# Antibody recognition of LSm3

This site on U6 snRNA-associated Sm-like protein LSm3 mixes charged side chains, nonpolar patches and exposed loop backbone. A binder must cover the nonpolar surface while finding partners for the polar groups it takes out of water.

Target: QQQTTNTVEEPLDLIRLSLDERIYVKMRNDRELRGRLHAYDQHLNMILGDVEETVTTIEIDEETYEEIYKSTKRNIPMLFVRGDGVVLVAPPLRVG

Starting antibody Fv: VH: EVQLVESGGGLVQPGGSLRLSCAASGFTSKFGAMNWVRQAPGKGLEWVGQIRLSVGIITTHYAESVKGRFTISRDDSKNSLYLQMNSLKTEDTAVYYCARESTEKEVLGFYWGQGTTVTVSS VL: DIVMTQTPLSLSVTPGQPASISCKSSQSVVDIYGFTFLNWVLQKPGQSPQRLIYEVSRRDSGVPDRFSGSGSGTDFTLKISRVEAEDVGVYYCMQDLEPITFGQGTKLEIK

Co-folded model of the target and the binder:
Amino acid sequence: QQQTTNTVEEPLDLIRLSLDERIYVKMRNDRELRGRLHAYDQHLNMILGDVEETVTTIEIDEETYEEIYKSTKRNIPMLFVRGDGVVLVAPPLRVG
Amino acid sequence: EVQLVESGGGLVQPGGSLRLSCAASGFTSKFGAMNWVRQAPGKGLEWVGQIRLSVGIITTHYAESVKGRFTISRDDSKNSLYLQMNSLKTEDTAVYYCARESTEKEVLGFYWGQGTTVTVSS
Amino acid sequence: DIVMTQTPLSLSVTPGQPASISCKSSQSVVDIYGFTFLNWVLQKPGQSPQRLIYEVSRRDSGVPDRFSGSGSGTDFTLKISRVEAEDVGVYYCMQDLEPITFGQGTKLEIK
């Protein structure tokens, strides 16, 4: 049963209030997810829909020895996310 | 079925006041922004303001042209959005729309009412 | 305020031909988490506005696939692959990262 209050009294209240909203999820493995939160549990296992996944990898330029960051994006209609891999969950930051 | 219905428009003299209402139905979430957008005759769309319910916060924002004269409020028990317009000017003449996004999967979208007309003239 | 500038302001298209509308924002409409708050809205003659596209390229339910959006940062494009008579109206780009602002509108007509 979802709480009906719009106050944040526990850490998971932030996630509860984000149900059915687009959210940002940063994973431990340089994977970022932008998707609609369909469901979650107390361990931050989540079901996300309409997901845009960004995976960033690092390559070393053999000539300059500088790090080169490469990102790959893909769209995933539905995704289960294990909570133990989650670093950060945030709603979009907008005024409008 | 999601529906937004504006009411309360009419003819008013400059300096007068008018209160618009927007009745909403079919939304189950109370979160998000509810907006007023207006359109002067023959002109484009102009955002007027919004009331947003976010995590732990209710906020309002207004276009500079109406700030201090217009007030947006909501009554969740009636699923209604209101626009109180004071110190009306002739340039406030427009069709006023309420607009709201639904994030629910079955009715996902950005919904607009049919509009209500406000005419400010002497 | 974020100013949205559309080009062209008027467009006359032969049925079945493509159309393209450009929108440029005065500053980025991308939040710090990578969400891009760029939308396209159509107002057909005598009707209320309707949103066609959100998050740059995502079509709302019921919007035909001949409508497509693209772009990033501050430069965005709405394309109609084959214009039909029902597509006439005024197209607005709209940002909702900050307090909502609309472009000036692009009037699409059939010639």

Nothing here has been assayed; all structures and effects on binding are model predictions. Binder residues carry HC (heavy chain) or LC (light chain), and unprefixed residues belong to LSm3. Numbering is sequential along each chain and follows no antibody scheme. Each variant is compared with the template, the best design so far.

## 1. HC Arg52 and LC Gly34

With phenylalanine in place of HC Arg52 and glutamate in place of LC Gly34, predicted binding goes down. The arginine hydrogen-bonds to the backbone of Val95 and Gly96, which a phenyl ring cannot do, while the glycine only grazes Arg34. The variant has no reliable pose, and neither swap can be singled out.

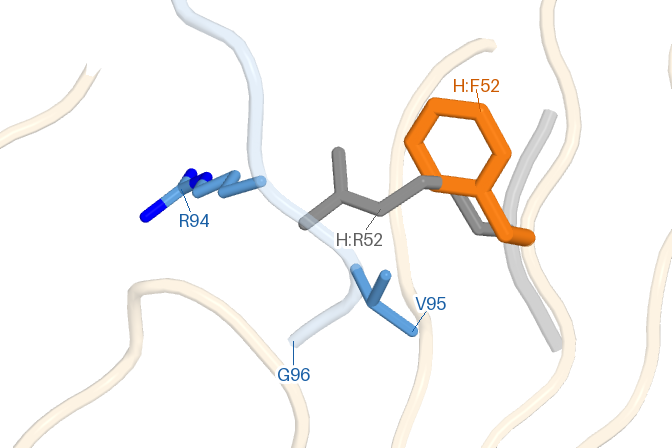
Phenylalanine at HC 52, overlaid on the template's pose near Arg94, Val95 and Gly96, with the old side chain gray, the new orange and target residues blue. Dashes in these pictures mark polar contacts in a single prediction; only those that persist from model to model count as bonds in the text.

## 2. HC Glu101 and HC Thr103

Glycine in place of both HC Glu101 and HC Thr103 leaves expected binding on par with the template, which is kept. The glutamate's salt bridge to Arg94 disappears, and the threonine's contacts with Asp20, Glu21 and Arg36 give way to a backbone hydrogen bond with Glu21. Both side chains seem dispensable, perhaps partly because LC Asp96 still pairs with Arg94.

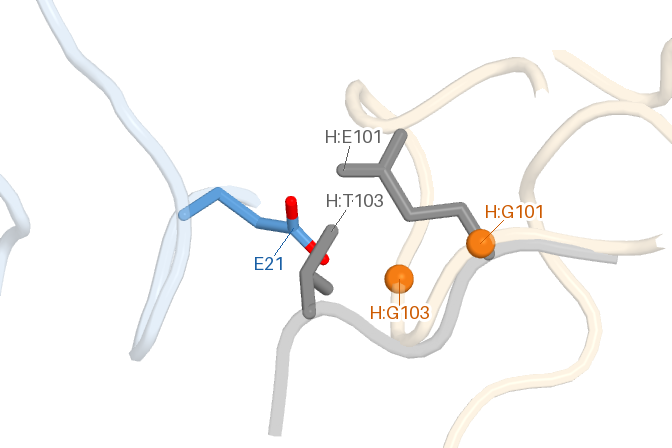
Glycines at HC 101 and 103 with target Glu21, the template overlaid on the new pose.

## 3. LC Phe35

With tyrosine in place of LC Phe35, modelled binding falls. The original ring nestles among Arg22, Ile23, Tyr24, Arg34 and Pro92. An added hydroxyl may be hard to accommodate there, although the variant's geometry is uncertain.

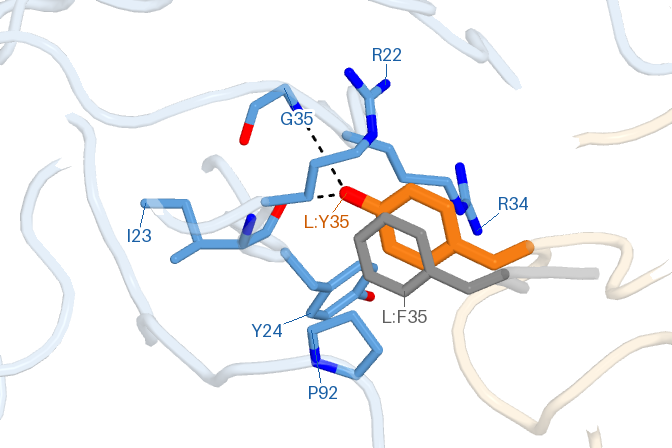
Tyrosine at LC 35 among Arg22, Ile23, Tyr24, Arg34 and Pro92.

## 4. LC Leu97

Taken on its own, tyrosine in place of LC Leu97 is predicted to favor binding. This CDR-L3 position keeps its packing against Arg94 and its backbone hydrogen bond with Val95, and now also lies against Val95. The broader cover plausibly outweighs the hydrogen bonds that HC Arg52 loses. This variant becomes the template.

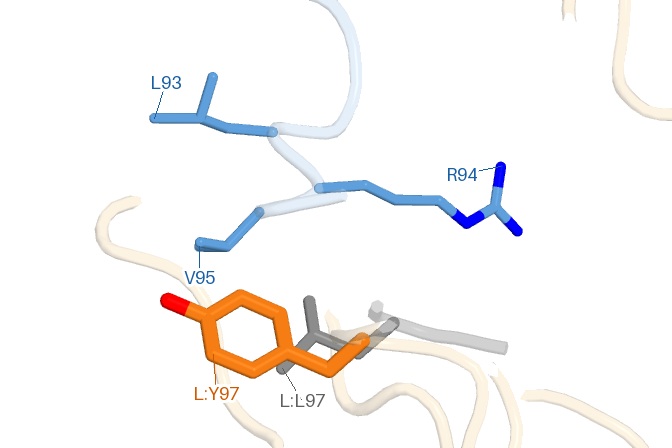
Tyrosine at LC 97 beside Leu93, Arg94 and Val95.

## 5. LC Asp31

Isoleucine in place of LC Asp31 leaves computed affinity greatly diminished. The aspartate, in CDR-L1, rests against Leu93 and hydrogen-bonds to its backbone. No dependable pose emerges, but a hydrocarbon side chain would presumably leave that backbone group unpartnered.

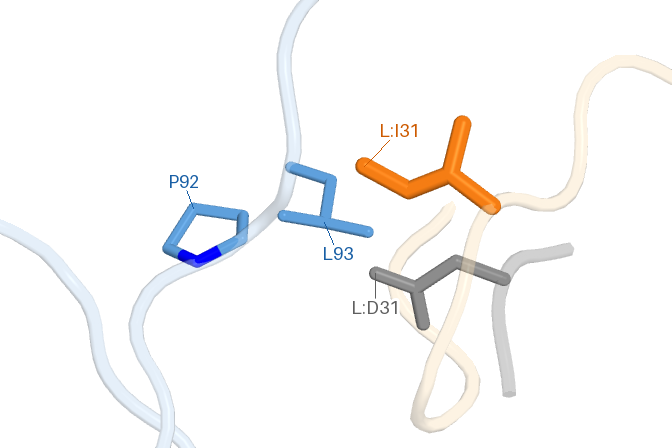
Isoleucine at LC 31 near Pro92 and Leu93.

## 6. LC Glu98

With glycine in place of LC Glu98, predicted binding goes up, and the swap is carried forward. The glutamate leans on Val95, whereas glycine merely brushes Val95 and Gly96. These contacts do not explain the gain.

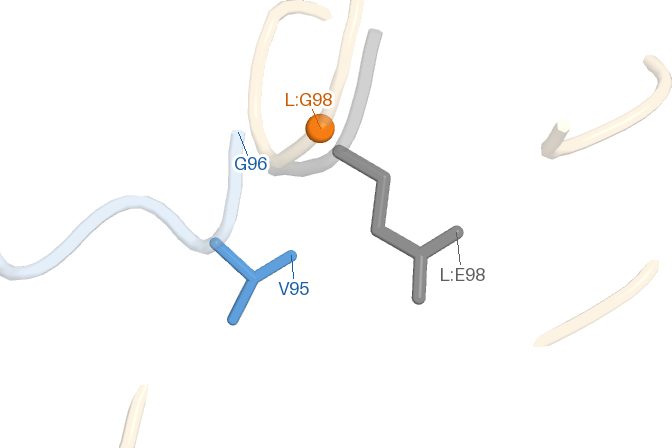
Glycine at LC 98 near Val95 and Gly96.

## 7. HC Arg52

Lysine in place of HC Arg52 makes the binder inferior to the template in expected binding. The arginine lies against Arg94 despite their like charges. Lysine scarcely reaches Gly96, and HC Val55 loses touch with Leu17. Since the charge is conserved, the flat guanidinium group may be what matters.

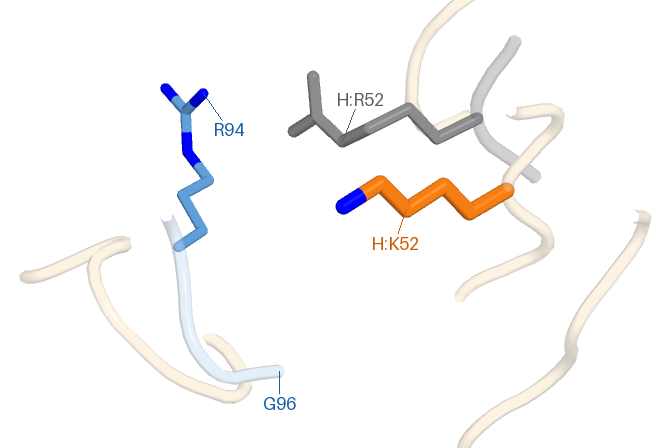
Lysine at HC 52 with Arg94 and Gly96.

## 8. LC Tyr33 and LC Gly34

With leucine in place of LC Tyr33 and glutamine in place of LC Gly34, modelled binding falls sharply. Leucine keeps the ring's contacts with Tyr24 and Leu93 but misses Ala90, while glutamine adds packing against Arg34. The cost could lie in the lost ring, the loss of glycine's backbone freedom, or both.

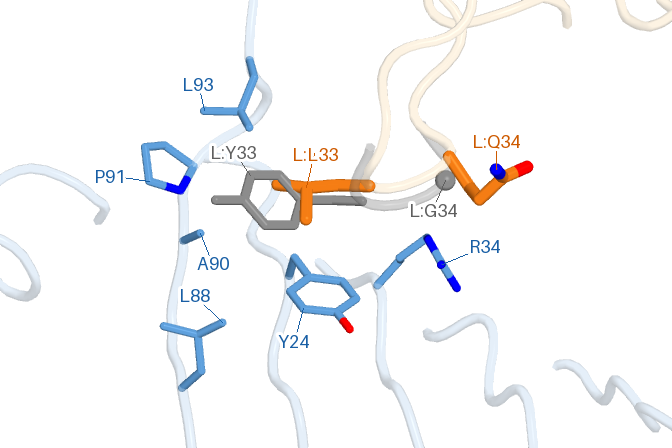
Leucine at LC 33 and glutamine at LC 34 near Tyr24, Arg34, Ala90 and Leu93.

## 9. LC Asp31

By itself, lysine in place of LC Asp31 is predicted to disfavor binding strongly. The variant cannot be placed with confidence, but lysine cannot accept aspartate's hydrogen bond from the Leu93 backbone. Isoleucine shares that limitation, which suggests a need for a short acceptor.

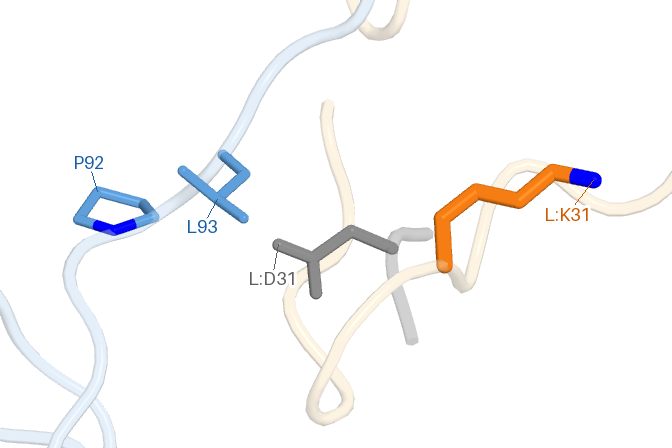
Lysine at LC 31 near Pro92 and Leu93.

## 10. LC Tyr33 and LC Tyr97

Phenylalanine in place of LC Tyr33, with leucine in place of LC Tyr97, leaves computed affinity far below the template's. Phenylalanine preserves the contacts at its position. Leucine gives up packing against Arg94 and Val95, and LC Asp96 loses a backbone hydrogen bond to Arg94. Given variant 4, the return to leucine is the likelier cause.

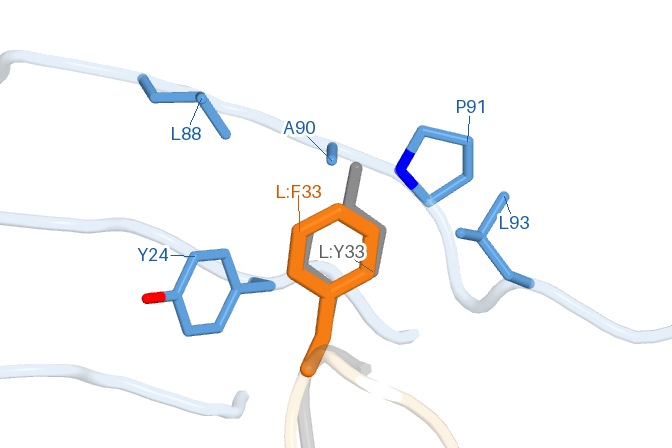
Phenylalanine at LC 33 near Tyr24, Ala90 and Leu93.

## 11. LC Gly34 and LC Tyr97

With glutamine in place of LC Gly34 and arginine in place of LC Tyr97, predicted binding goes down steeply. Glutamine again meets Arg34. The new arginine holds Val95 but no longer lies against Arg94, possibly through charge repulsion. The glutamine also features in variant 8, so either swap may be costly.

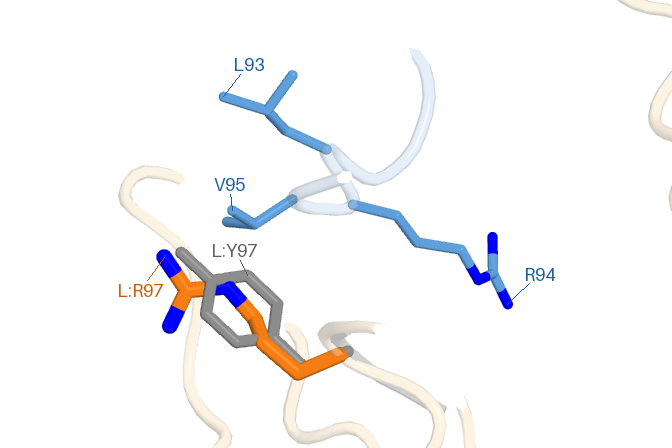
Arginine at LC 97 beside Leu93, Arg94 and Val95.

## 12. LC Phe35 and LC Glu55

Tyrosine in place of LC Phe35 and asparagine in place of LC Glu55 make expected binding far inferior to the template's. The glutamate forms a salt bridge with Arg22 that a neutral amide cannot reproduce. The pose is unresolved, but this loss may compound the hydroxyl's cost in variant 3.

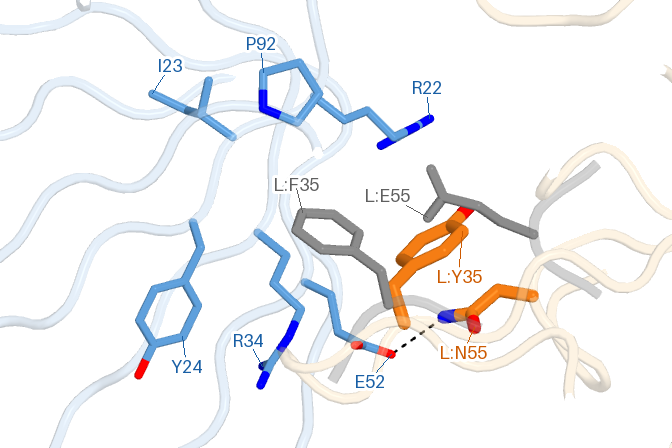
Tyrosine at LC 35 and asparagine at LC 55 near Arg22, Tyr24, Arg34 and Pro92.

## 13. HC Val55 and LC Tyr33

With leucine in place of HC Val55 and phenylalanine in place of LC Tyr33, modelled binding rises, and both swaps enter the template. Leucine stays against the helix residues Leu14 and Leu17 while releasing Val8. Phenylalanine still covers Tyr24, Ala90 and Leu93, so the hydroxyl seems unnecessary. HC Thr103 also gains a hydrogen bond to Glu21. A better nonpolar fit is plausible, but neither swap can take sole credit.

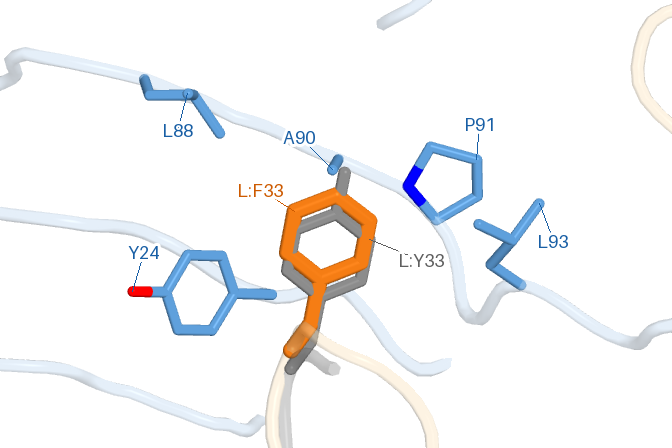
Phenylalanine at LC 33 with Tyr24, Ala90 and Leu93.

## 14. HC Gly56 and LC Phe37

Taken together, leucine in place of HC Gly56 and tyrosine in place of LC Phe37 are predicted to disfavor binding heavily. The glycine's backbone hydrogen bond with Asn6 is lost, as is the bond from HC His61 to Gly96. Tyrosine retains packing against Pro92 and Arg94 and adds a hydrogen bond to the Leu93 backbone, evidently without making up the difference.

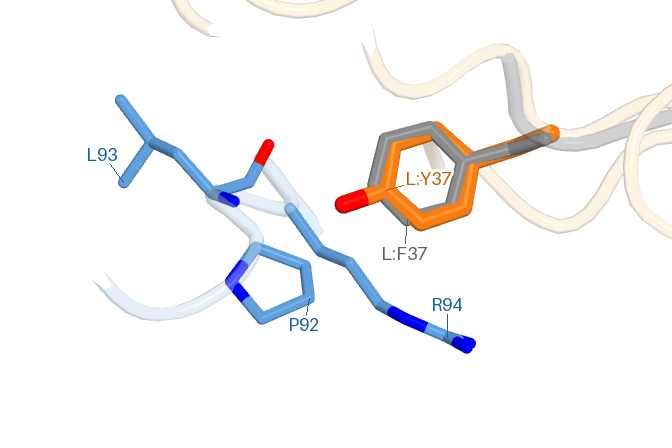
Tyrosine at LC 37 beside Pro92, Leu93 and Arg94.

## 15. HC Leu108

With aspartate in place of HC Leu108, computed affinity is about the same, and the template stands. This CDR-H3 position trades packing against Arg36 for a salt bridge with it, while HC His61 loses its hydrogen bond to Gly96. The ion pair may only just repay that loss and the cost of shedding water.

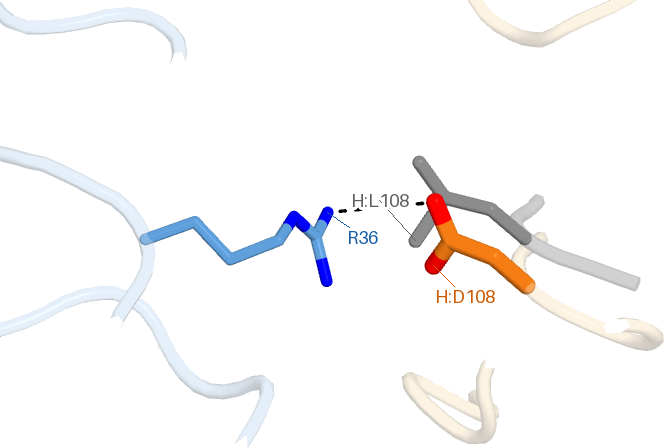
Aspartate at HC 108 beside Arg36.

## 16. HC Gly56

With leucine in place of HC Gly56 as the only swap, predicted binding goes down. The backbone bond with Asn6 again disappears, and leucine finds no lasting contact. Glycine may permit a CDR-H2 conformation that the bond requires. The drop is smaller than in variant 14, suggesting that tyrosine at LC 37 adds a penalty there.

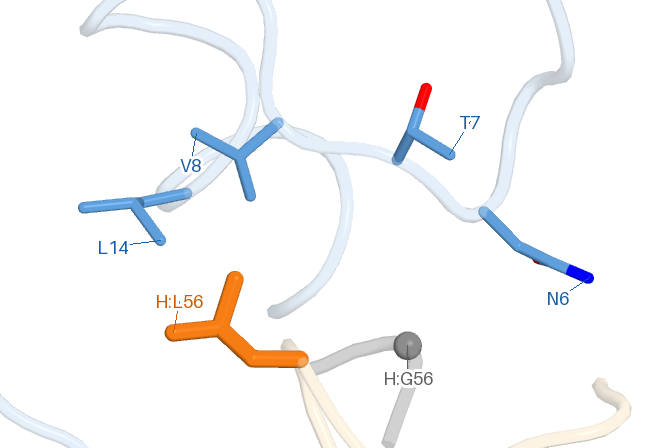
Leucine at HC 56 with Asn6, Thr7, Val8 and Leu14.

## What LSm3 asks of a binder

The best design overall is variant 13, predicted to bind far better than the start. It carries HC Leu55, LC Phe33, LC Tyr97 and LC Gly98.

Final design: VH: EVQLVESGGGLVQPGGSLRLSCAASGFTSKFGAMNWVRQAPGKGLEWVGQIRLSLGIITTHYAESVKGRFTISRDDSKNSLYLQMNSLKTEDTAVYYCARESTEKEVLGFYWGQGTTVTVSS VL: DIVMTQTPLSLSVTPGQPASISCKSSQSVVDIFGFTFLNWVLQKPGQSPQRLIYEVSRRDSGVPDRFSGSGSGTDFTLKISRVEAEDVGVYYCMQDYGPITFGQGTKLEIK

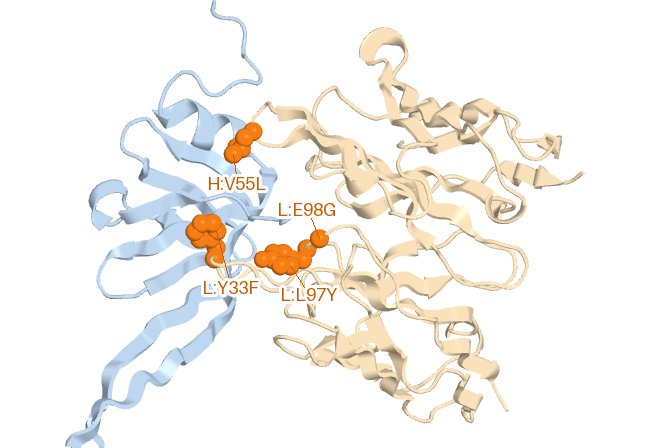
The final complex, with LSm3 pale blue, the binder pale orange and side chains that differ from the start as orange spheres.

The predictions favor an interface carried largely by the light chain, covering the strand around Tyr24 and the loop from Pro92 to Gly96. Aromatic rings suit this surface: phenylalanine at LC 33, 35 and 37, and tyrosine at LC 97. Carboxylates supply the polar partners, with LC Asp31 at the Leu93 backbone, LC Glu55 at Arg22 and LC Asp96 at Arg94. Glycine is preferred to glutamate at LC 98. The favored heavy chain has arginine at HC 52, an aliphatic side chain at HC 55 and glycine at HC 56, while HC 101, 103 and 108 tolerate the swaps tried.

The predictions argue against a nonpolar or cationic residue at LC 31, a hydroxyl at LC 35 and bulk at HC 56. On the weaker evidence of paired swaps, they also discourage a hydroxyl at LC 37, a larger residue at LC 34, and giving up either the ring at LC 33 or the charge at LC 55.